The target is a DUF2384 domain-containing protein from Gammaproteobacteria; the sequence shown may be just one domain of it.

Target: MENIVGNHDTARVLRQAREVWESQVAAEEWLHSPVLALGGKSPIELLNTTEGRCRVSEVLRKIEAGDFS

Its site spans helices and loops, with hydrophobic residues W21, W30, V35, L36, V59 and I63 among charged ones such as E22, E29, K62 and D67. The binder is a helical miniprotein of 93 residues.

Starting binder: SNEVVDELINILNNADDLDDDETKDKIFEVLRKSAGESDIELAEYLEEQRKKGSARSVLRSFITYLAFDEDYGEYASELKRYFRSFRRRRRRR

Predicted complex (target, then binder):
């Protein structure tokens, strides 16, 4: 099942990743790297569903802001 | 654990370049210690990431790992702040 890459919601998450890592190259490396907590999936694989995009965005927020709520 | 994060921050504060062999070895030694002998999945993950040859990439992956951990999410943000500060001092080669 293939979602449209580059729609507004996906593009927003990709931009967020670039802002967090302060480099397009670093963001791309992170997005394509297997993540153990995601069961070995890369963040880019999660961007094809609304739930996956929300989870990736939440992780990026936690990394950047140090959410202490 | 927070001891691992503290050791990583210390390495970042003292390093001139994350890509030199000595700094990479120190980083991997600390990360390998966090896996111990009982977390084989984490150890295999770290070894696979080491093959990529970039301490920066491995640190980003580890920060992400901590952010998914229920107990250590705040340490992910702390480590990222130190990593970000270091990059500003060393960026632009």
């Amino acid at each position: 099942m293939e979602n449209i890459v580059g729609n507004h919601d996906t593009a927003r998450v990709l931009r967020q990743a670039r802002e967090v890592w302060e480099s397009q190259v670093a963001a791309e490396e992170w997005l394509h790297s297997p993540v153990l907590a995601l069961g070995g999936k890369s963040p880019i694989e999660l961007l094809n569903t609304t739930e996956g995009r929300c989870r990736v965005s939440e992780v990026l927020r936690k990394i950047e802001a140090g959410d202490f709520s | 654990s927070n001891e691992v994060v503290d050791e990583l921050i210390n390495i970042l504060n003292n390093a001139d370049d994350l890509d030199d062999d000595e700094t990479k070895d120190k980083i991997f030694e600390v990360l390998r210690k966090s896996a111990g002998e009982s977390d084989i999945e984490l150890a295999e993950y770290l070894e696979e990431q080491r093959k990529k040859g970039s301490a920066r990439s491995v640190l980003r992956s580890f920060i992400t790992y901590l952010a998914f951990d229920e107990d250590y999410g705040e340490y992910a943000s702390e480590l990222k702040r130190y990593f970000r500060s270091f990059r500003r001092r060393r960026r632009r080669r």

All structures and binding outcomes here are computer predictions, not measurements. Each design makes its swaps in the binder, starting from the running best, and is compared with it.

What happens when E41S, T64V and E74I come together? Binder E41 rests on target L36, T64 hydrogen-bonds to target W30 and touches V35, and E74 grazes target F68.

Prediction: Computed binding goes down, and no reliable pose emerges. Valine lacks threonine's hydroxyl for bonding to target W30, a possible cause, though the swaps cannot be separated.

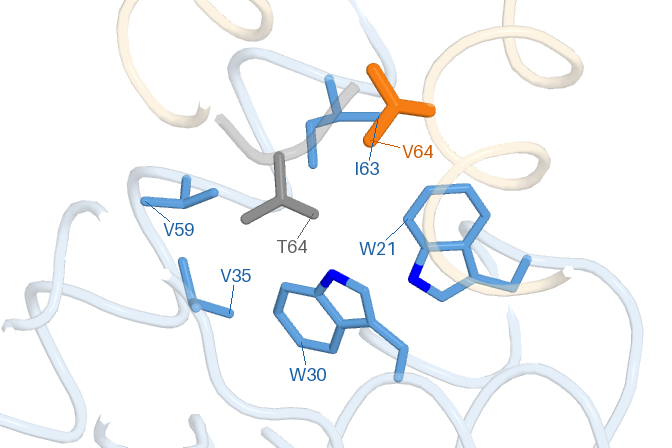
T64V laid onto the earlier pose near target W21, W30 and V35, with the old side chain gray, the new one orange and target residues blue. The close-ups each come from a single predicted structure, whose polar contacts are dashed; the text follows the consensus of the predictions, so the two can differ.

How do Y45F, Y65V and R87D fare together? Both binder tyrosines touch target L36, and Y45 hydrogen-bonds to the target's P34 backbone. Binder R87 bonds to the target's W21 backbone and forms a salt bridge with its E22.

Prediction: The set is expected to hurt, and its placement is uncertain. It removes a hydroxyl, shrinks a side chain and reverses a charge; any of these could matter.

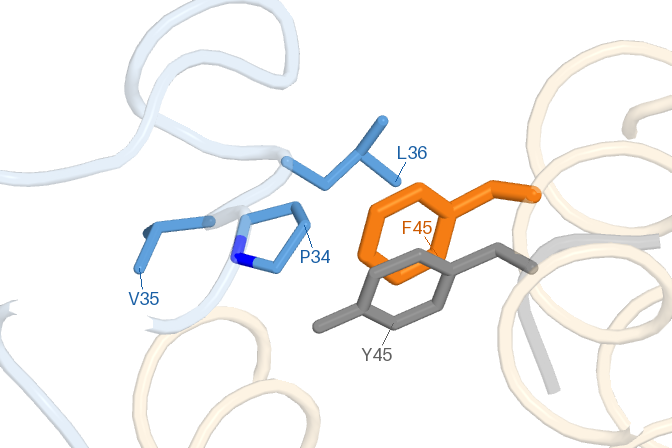
Y45F beside target P34, V35 and L36.

What about R60M, G73Q and E74K? In helix 4, binder R60 lies against target W21 and A26 and forms a salt bridge with E29. In helix 5, G73 has no steady contact and E74 only skims target F68.

Prediction: The calculation strongly favors this design, which becomes the running best. The pose shifts, and binder M60 touches target W21, A26, E29 and W30, while Q73 and K74 make no lasting contact. Methionine may suit this tryptophan-rich patch better than a charged group, but its share of the gain is not isolated.

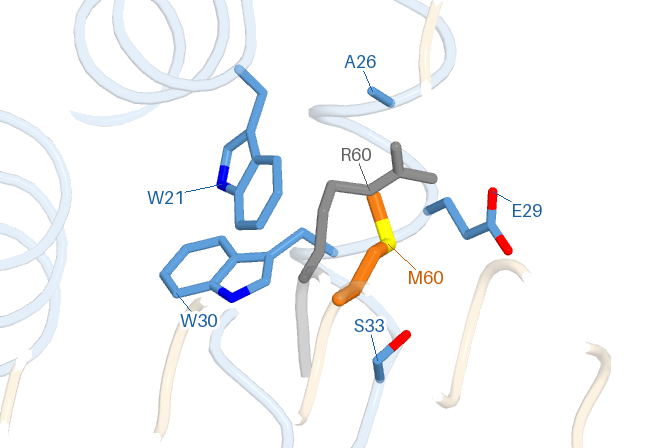
R60M among target W21, A26, E29 and W30.

What does A67R do? Binder A67, in helix 4, sits against target K62 and I63.

Prediction: It is predicted to destabilize the complex greatly, leaving no dependable pose. Arginine probably lacks room, and would bring positive charge near target K62.

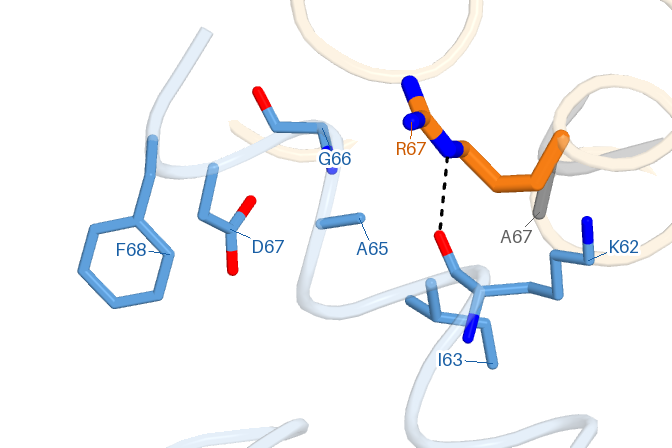
A67R near target K62, I63 and D67.

And A67V, which puts a branched hydrophobic side chain where alanine meets target K62 and I63?

Prediction: Computed binding drops. Valine keeps those contacts, but binder N13 loses a hydrogen bond to target S23. Even modest extra bulk may disturb the fit.

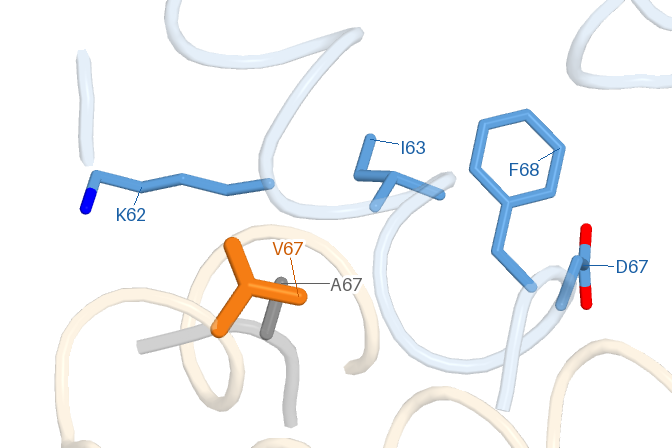
A67V beside target K62 and I63.

What follows from L66V? Binder L66, also in helix 4, only brushes target F68.

Prediction: The swap is disfavored by the calculation. Valine makes no steady target contact, and the bond from binder N13 to target S23 disappears. Leucine may matter more for supporting the binder's own fold.

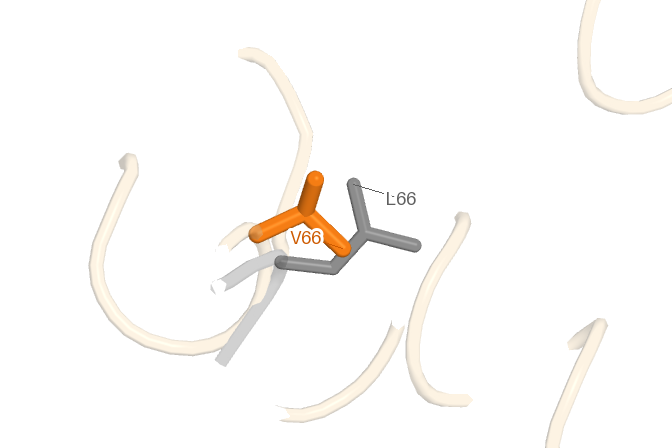
L66V, with no target residue close enough to draw.

How does the combination N2E, R56E and I63Y behave? Binder N2 touches target G66, R56 forms a salt bridge with target E29, and binder I63 leans on target W21.

Prediction: It is expected to hurt badly, and the model cannot settle on a pose. Binder E56 might repel target E29, or tyrosine might crowd target W21; neither is tested separately.

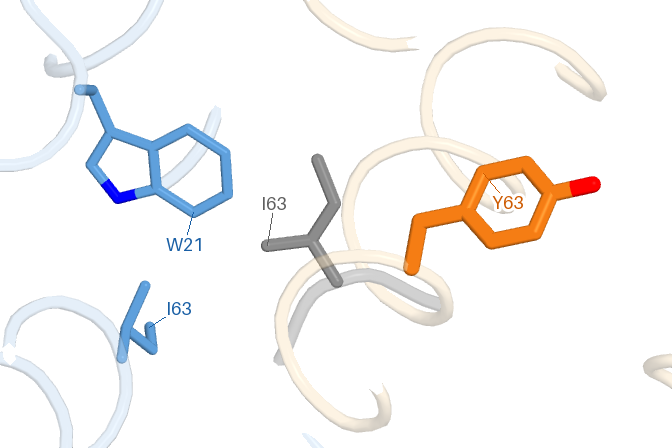
I63Y laid onto the earlier pose, near target W21 and I63.

What comes of D69E? Binder D69 sits in a loop with no steady target contact.

Prediction: Computed binding falls. The longer glutamate makes no lasting contact either, so the contacts do not explain the loss.

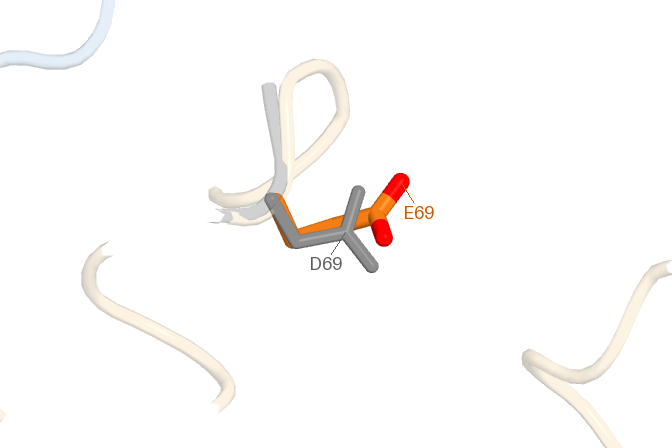
D69E, with no target residue within drawing range.

What is the effect of N13H? Binder N13, in helix 1, hydrogen-bonds to target S23 and the target's W21 backbone.

Prediction: This is predicted to destabilize the complex. Histidine keeps neither bond, perhaps because its ring cannot match the amide's geometry. New contacts from binder S54 to target E29 and binder Y65 to target L36 apparently do not compensate.

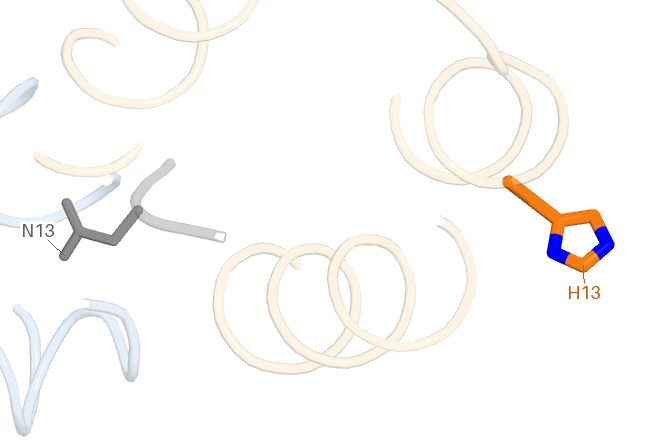
N13H, with the old binder laid onto the new pose and no target residue near enough to draw.

How does A67K fare in place of the alanine facing target K62 and I63?

Prediction: Computed binding goes down sharply, with no trustworthy pose. Together with arginine and valine, lysine suggests a tight space in which long, positive side chains fit worst.

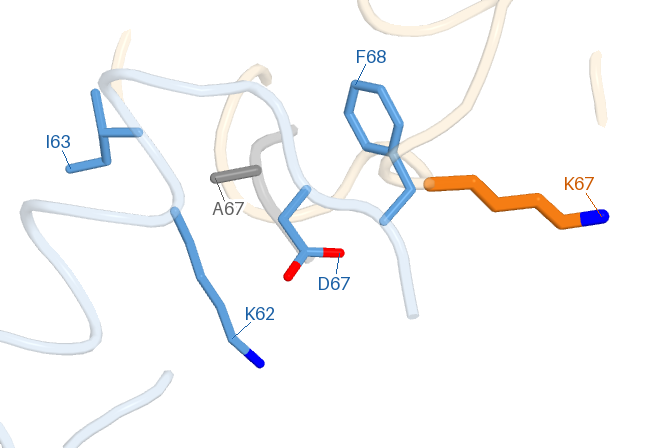
A67K laid onto the earlier pose, near target K62 and I63.

What does I63V change? It takes one carbon from the binder isoleucine that rests on target W21.

Prediction: The calculation heavily disfavors it and finds no convincing placement. This swap stands alone, so isoleucine's extra reach toward the tryptophan seems important.

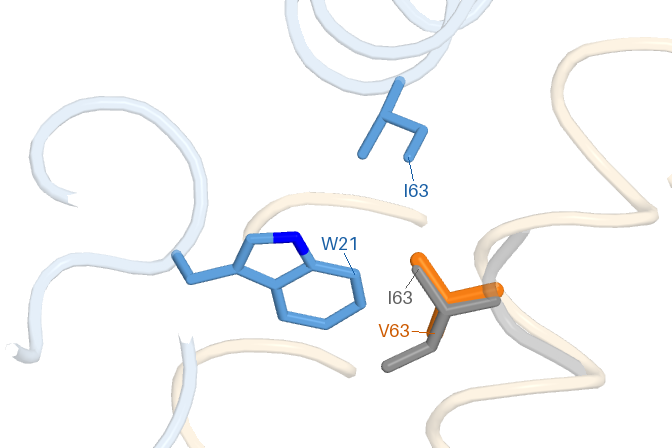
I63V near target W21 and I63.

What about L66F, which puts a ring where binder leucine grazes target F68?

Prediction: It is expected to hurt. Phenylalanine finds no steady target contact, and the pose shifts, taking binder I9 off target W21 and E22 while adding contacts elsewhere. With both smaller and larger replacements disfavored, leucine may best fit the binder's own structure.

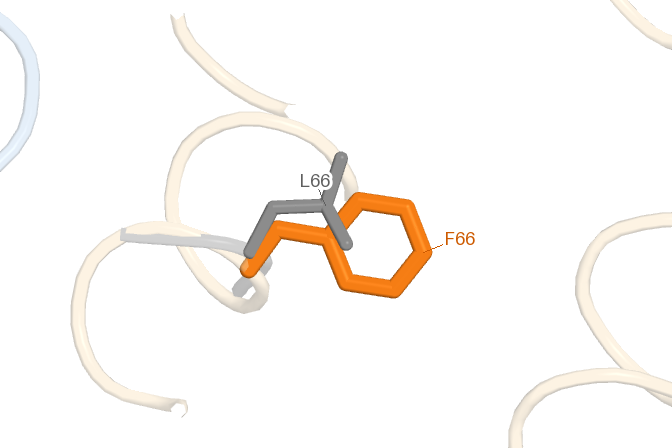
L66F, with no target residue close enough to show.

What happens with R56A? Binder R56, in helix 4, forms a salt bridge with target E29.

Prediction: Computed binding rises greatly, and this becomes the running best. Alanine hardly reaches target E29, and the pose shifts. Binder S54 now hydrogen-bonds to that glutamate, S61 bonds to the target's L36 backbone, and T64 touches target V35. Binder D6 leaves the like-charged target E22, and I9 loses its contacts. Some of these changes also accompany the disfavored L66F, so they are not the whole story; a small, neutral residue at 56 may let helix 4 seat better.

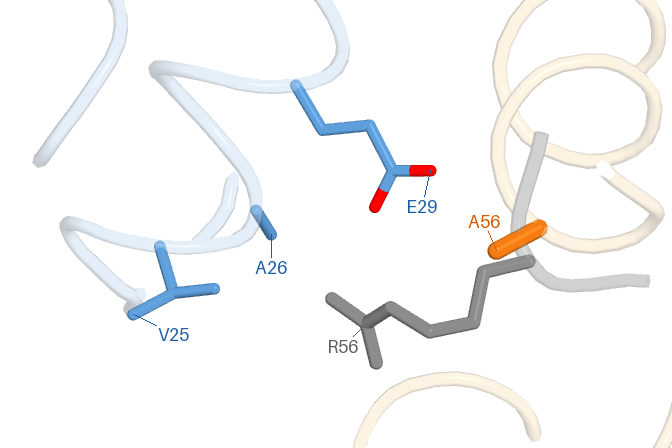
R56A near target V25, A26 and E29.

How does F68Q play out? Binder F68, at the end of helix 4, touches target A37, R55, V59 and K62.

Prediction: It is predicted to stabilize the complex and is carried forward as the running best. Glutamine still meets target A37, V59 and K62, though not R55, and binder A67 loses touch with target K62. A flexible, polar side chain may suit this partly charged patch better than a ring.

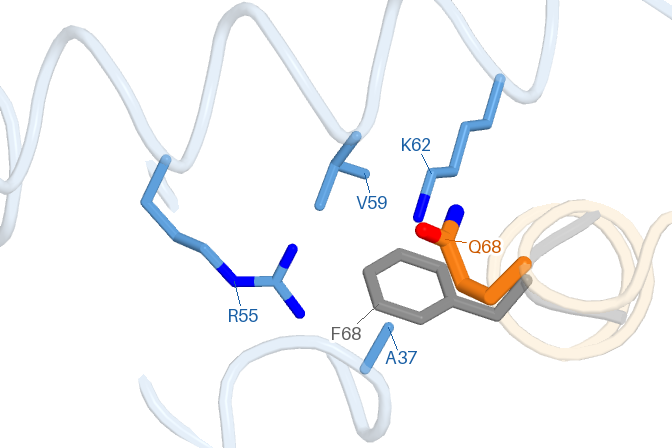
F68Q among target A37, R55, V59 and K62.

What does T64F bring? Binder T64 hydrogen-bonds to target W30 and nestles against target V35 and I63.

Prediction: A large drop in computed binding follows, with no reliable pose. The ring probably overfills the space, and like the earlier valine it has no hydroxyl to offer target W30.

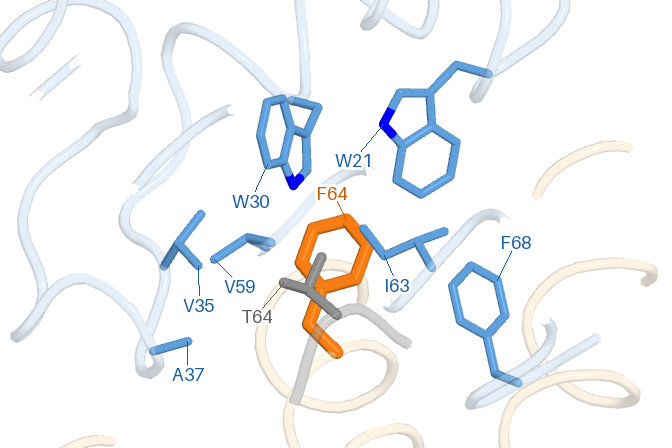
T64F near target W21, W30, V35 and I63.

And S57T? Binder S57, in helix 4, lightly touches target E29 and S33.

Prediction: Computed binding is about unchanged, and the running best keeps serine. Threonine makes fuller contact with both residues, but binder S54 loses its bond to target E29, so the effects may cancel.

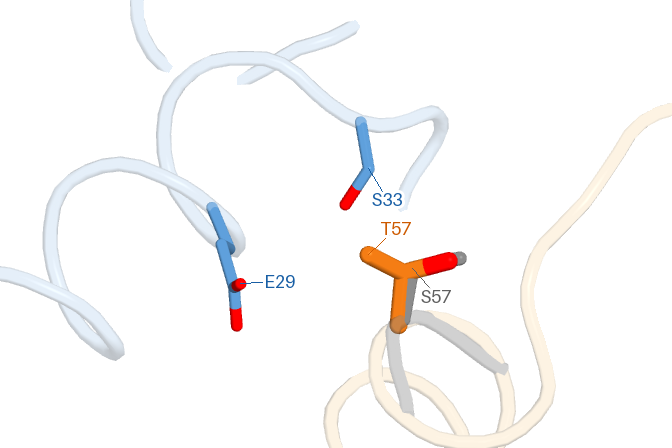
S57T beside target E29 and S33.

What results from I63Q, Y65R and Q68N together? Binder I63 touches target W21, Y65 touches target L36, and Q68 meets target A37, V59 and K62.

Prediction: The calculation strongly disfavors the set and cannot place it with confidence. Putting polar groups against target W21 and L36 is a plausible cause, as is the shorter reach at 68, but no one swap can be blamed.

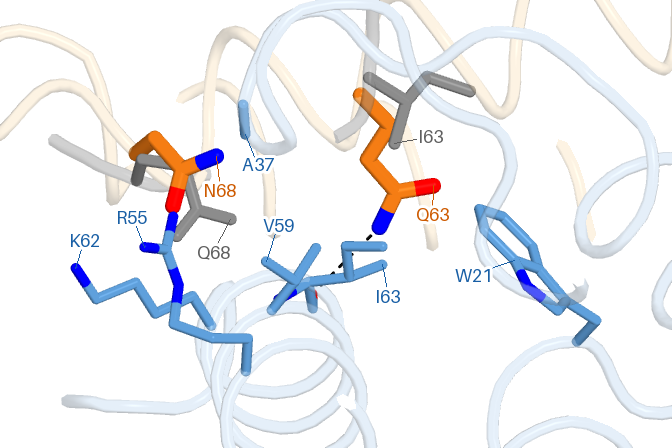
Q68N and I63Q near target W21, A37, V59, K62 and I63.

What does L42H do? Binder L42, in helix 3, lies against target L36.

Prediction: It is expected neither to help nor to hurt appreciably, and leucine stays. Histidine keeps the contact, suggesting that this position tolerates some polarity.

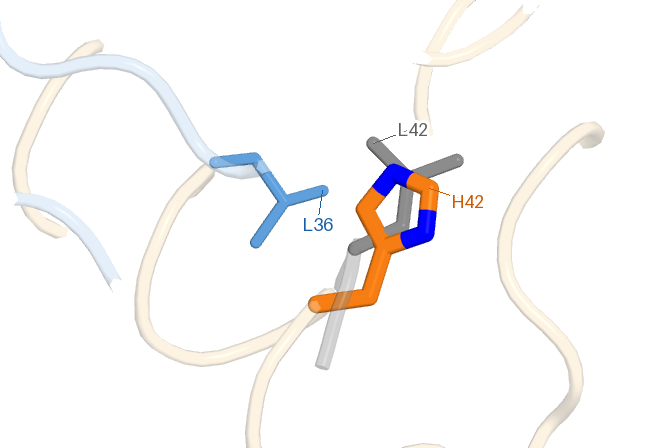
L42H beside target L36.

How does R87D fare alone? Binder R87, in helix 5, now touches target A26 and forms a salt bridge with E29.

Prediction: Computed binding holds roughly level, and the swap is not kept. Aspartate only skims target S23 and A26, while binder R90 takes up a bridge to target E29 and R91 touches target V25. These nearby arginines may cover the loss.

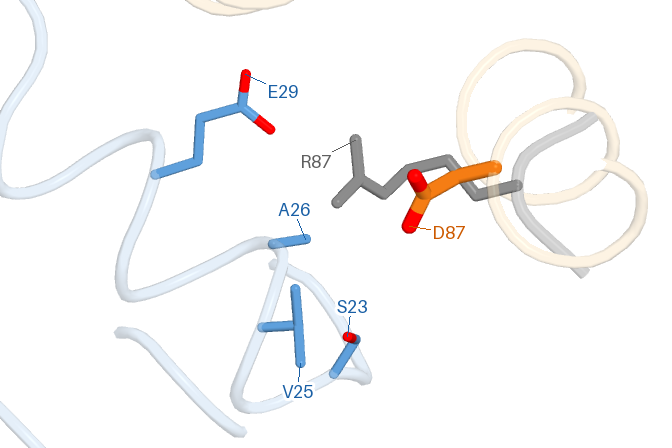
R87D near target S23, V25, A26 and E29.

The best design overall carries R56A, R60M, F68Q, G73Q and E74K. It is predicted to bind far better than the start, with a confidently modelled interface.

Final binder: SNEVVDELINILNNADDLDDDETKDKIFEVLRKSAGESDIELAEYLEEQRKKGSAASVLMSFITYLAQDEDYQKYASELKRYFRSFRRRRRRR

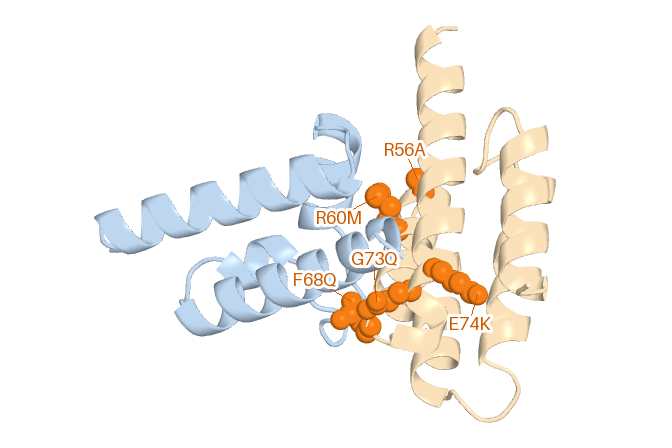
The whole final complex, with the target pale blue, the binder pale orange and side chains that differ from the start as orange spheres.

For this target, the predictions favor an interface built on binder helix 4. They favor isoleucine at 63 against target W21, threonine at 64 bonding to target W30, and a small alanine at 67 facing target I63. Alanine is preferred to arginine at 56, and glutamine to phenylalanine at 68. Methionine at 60 covers the target's tryptophans, though it was tested only alongside other swaps.

Around this core, binder E41, L42, Y45 and Y65 surround target L36, while K80, R84 and R87 pair with target D67, E22 and E29. Binder positions 42, 57 and 87 each tolerate the swap tried alone there.

The predictions argue against enlarging binder position 64 or 67, shortening 63, or assuming that positions with little target contact, such as 66 and 69, are free to change. In these models, a close fit along helix 4 appears to count for more than keeping every salt bridge.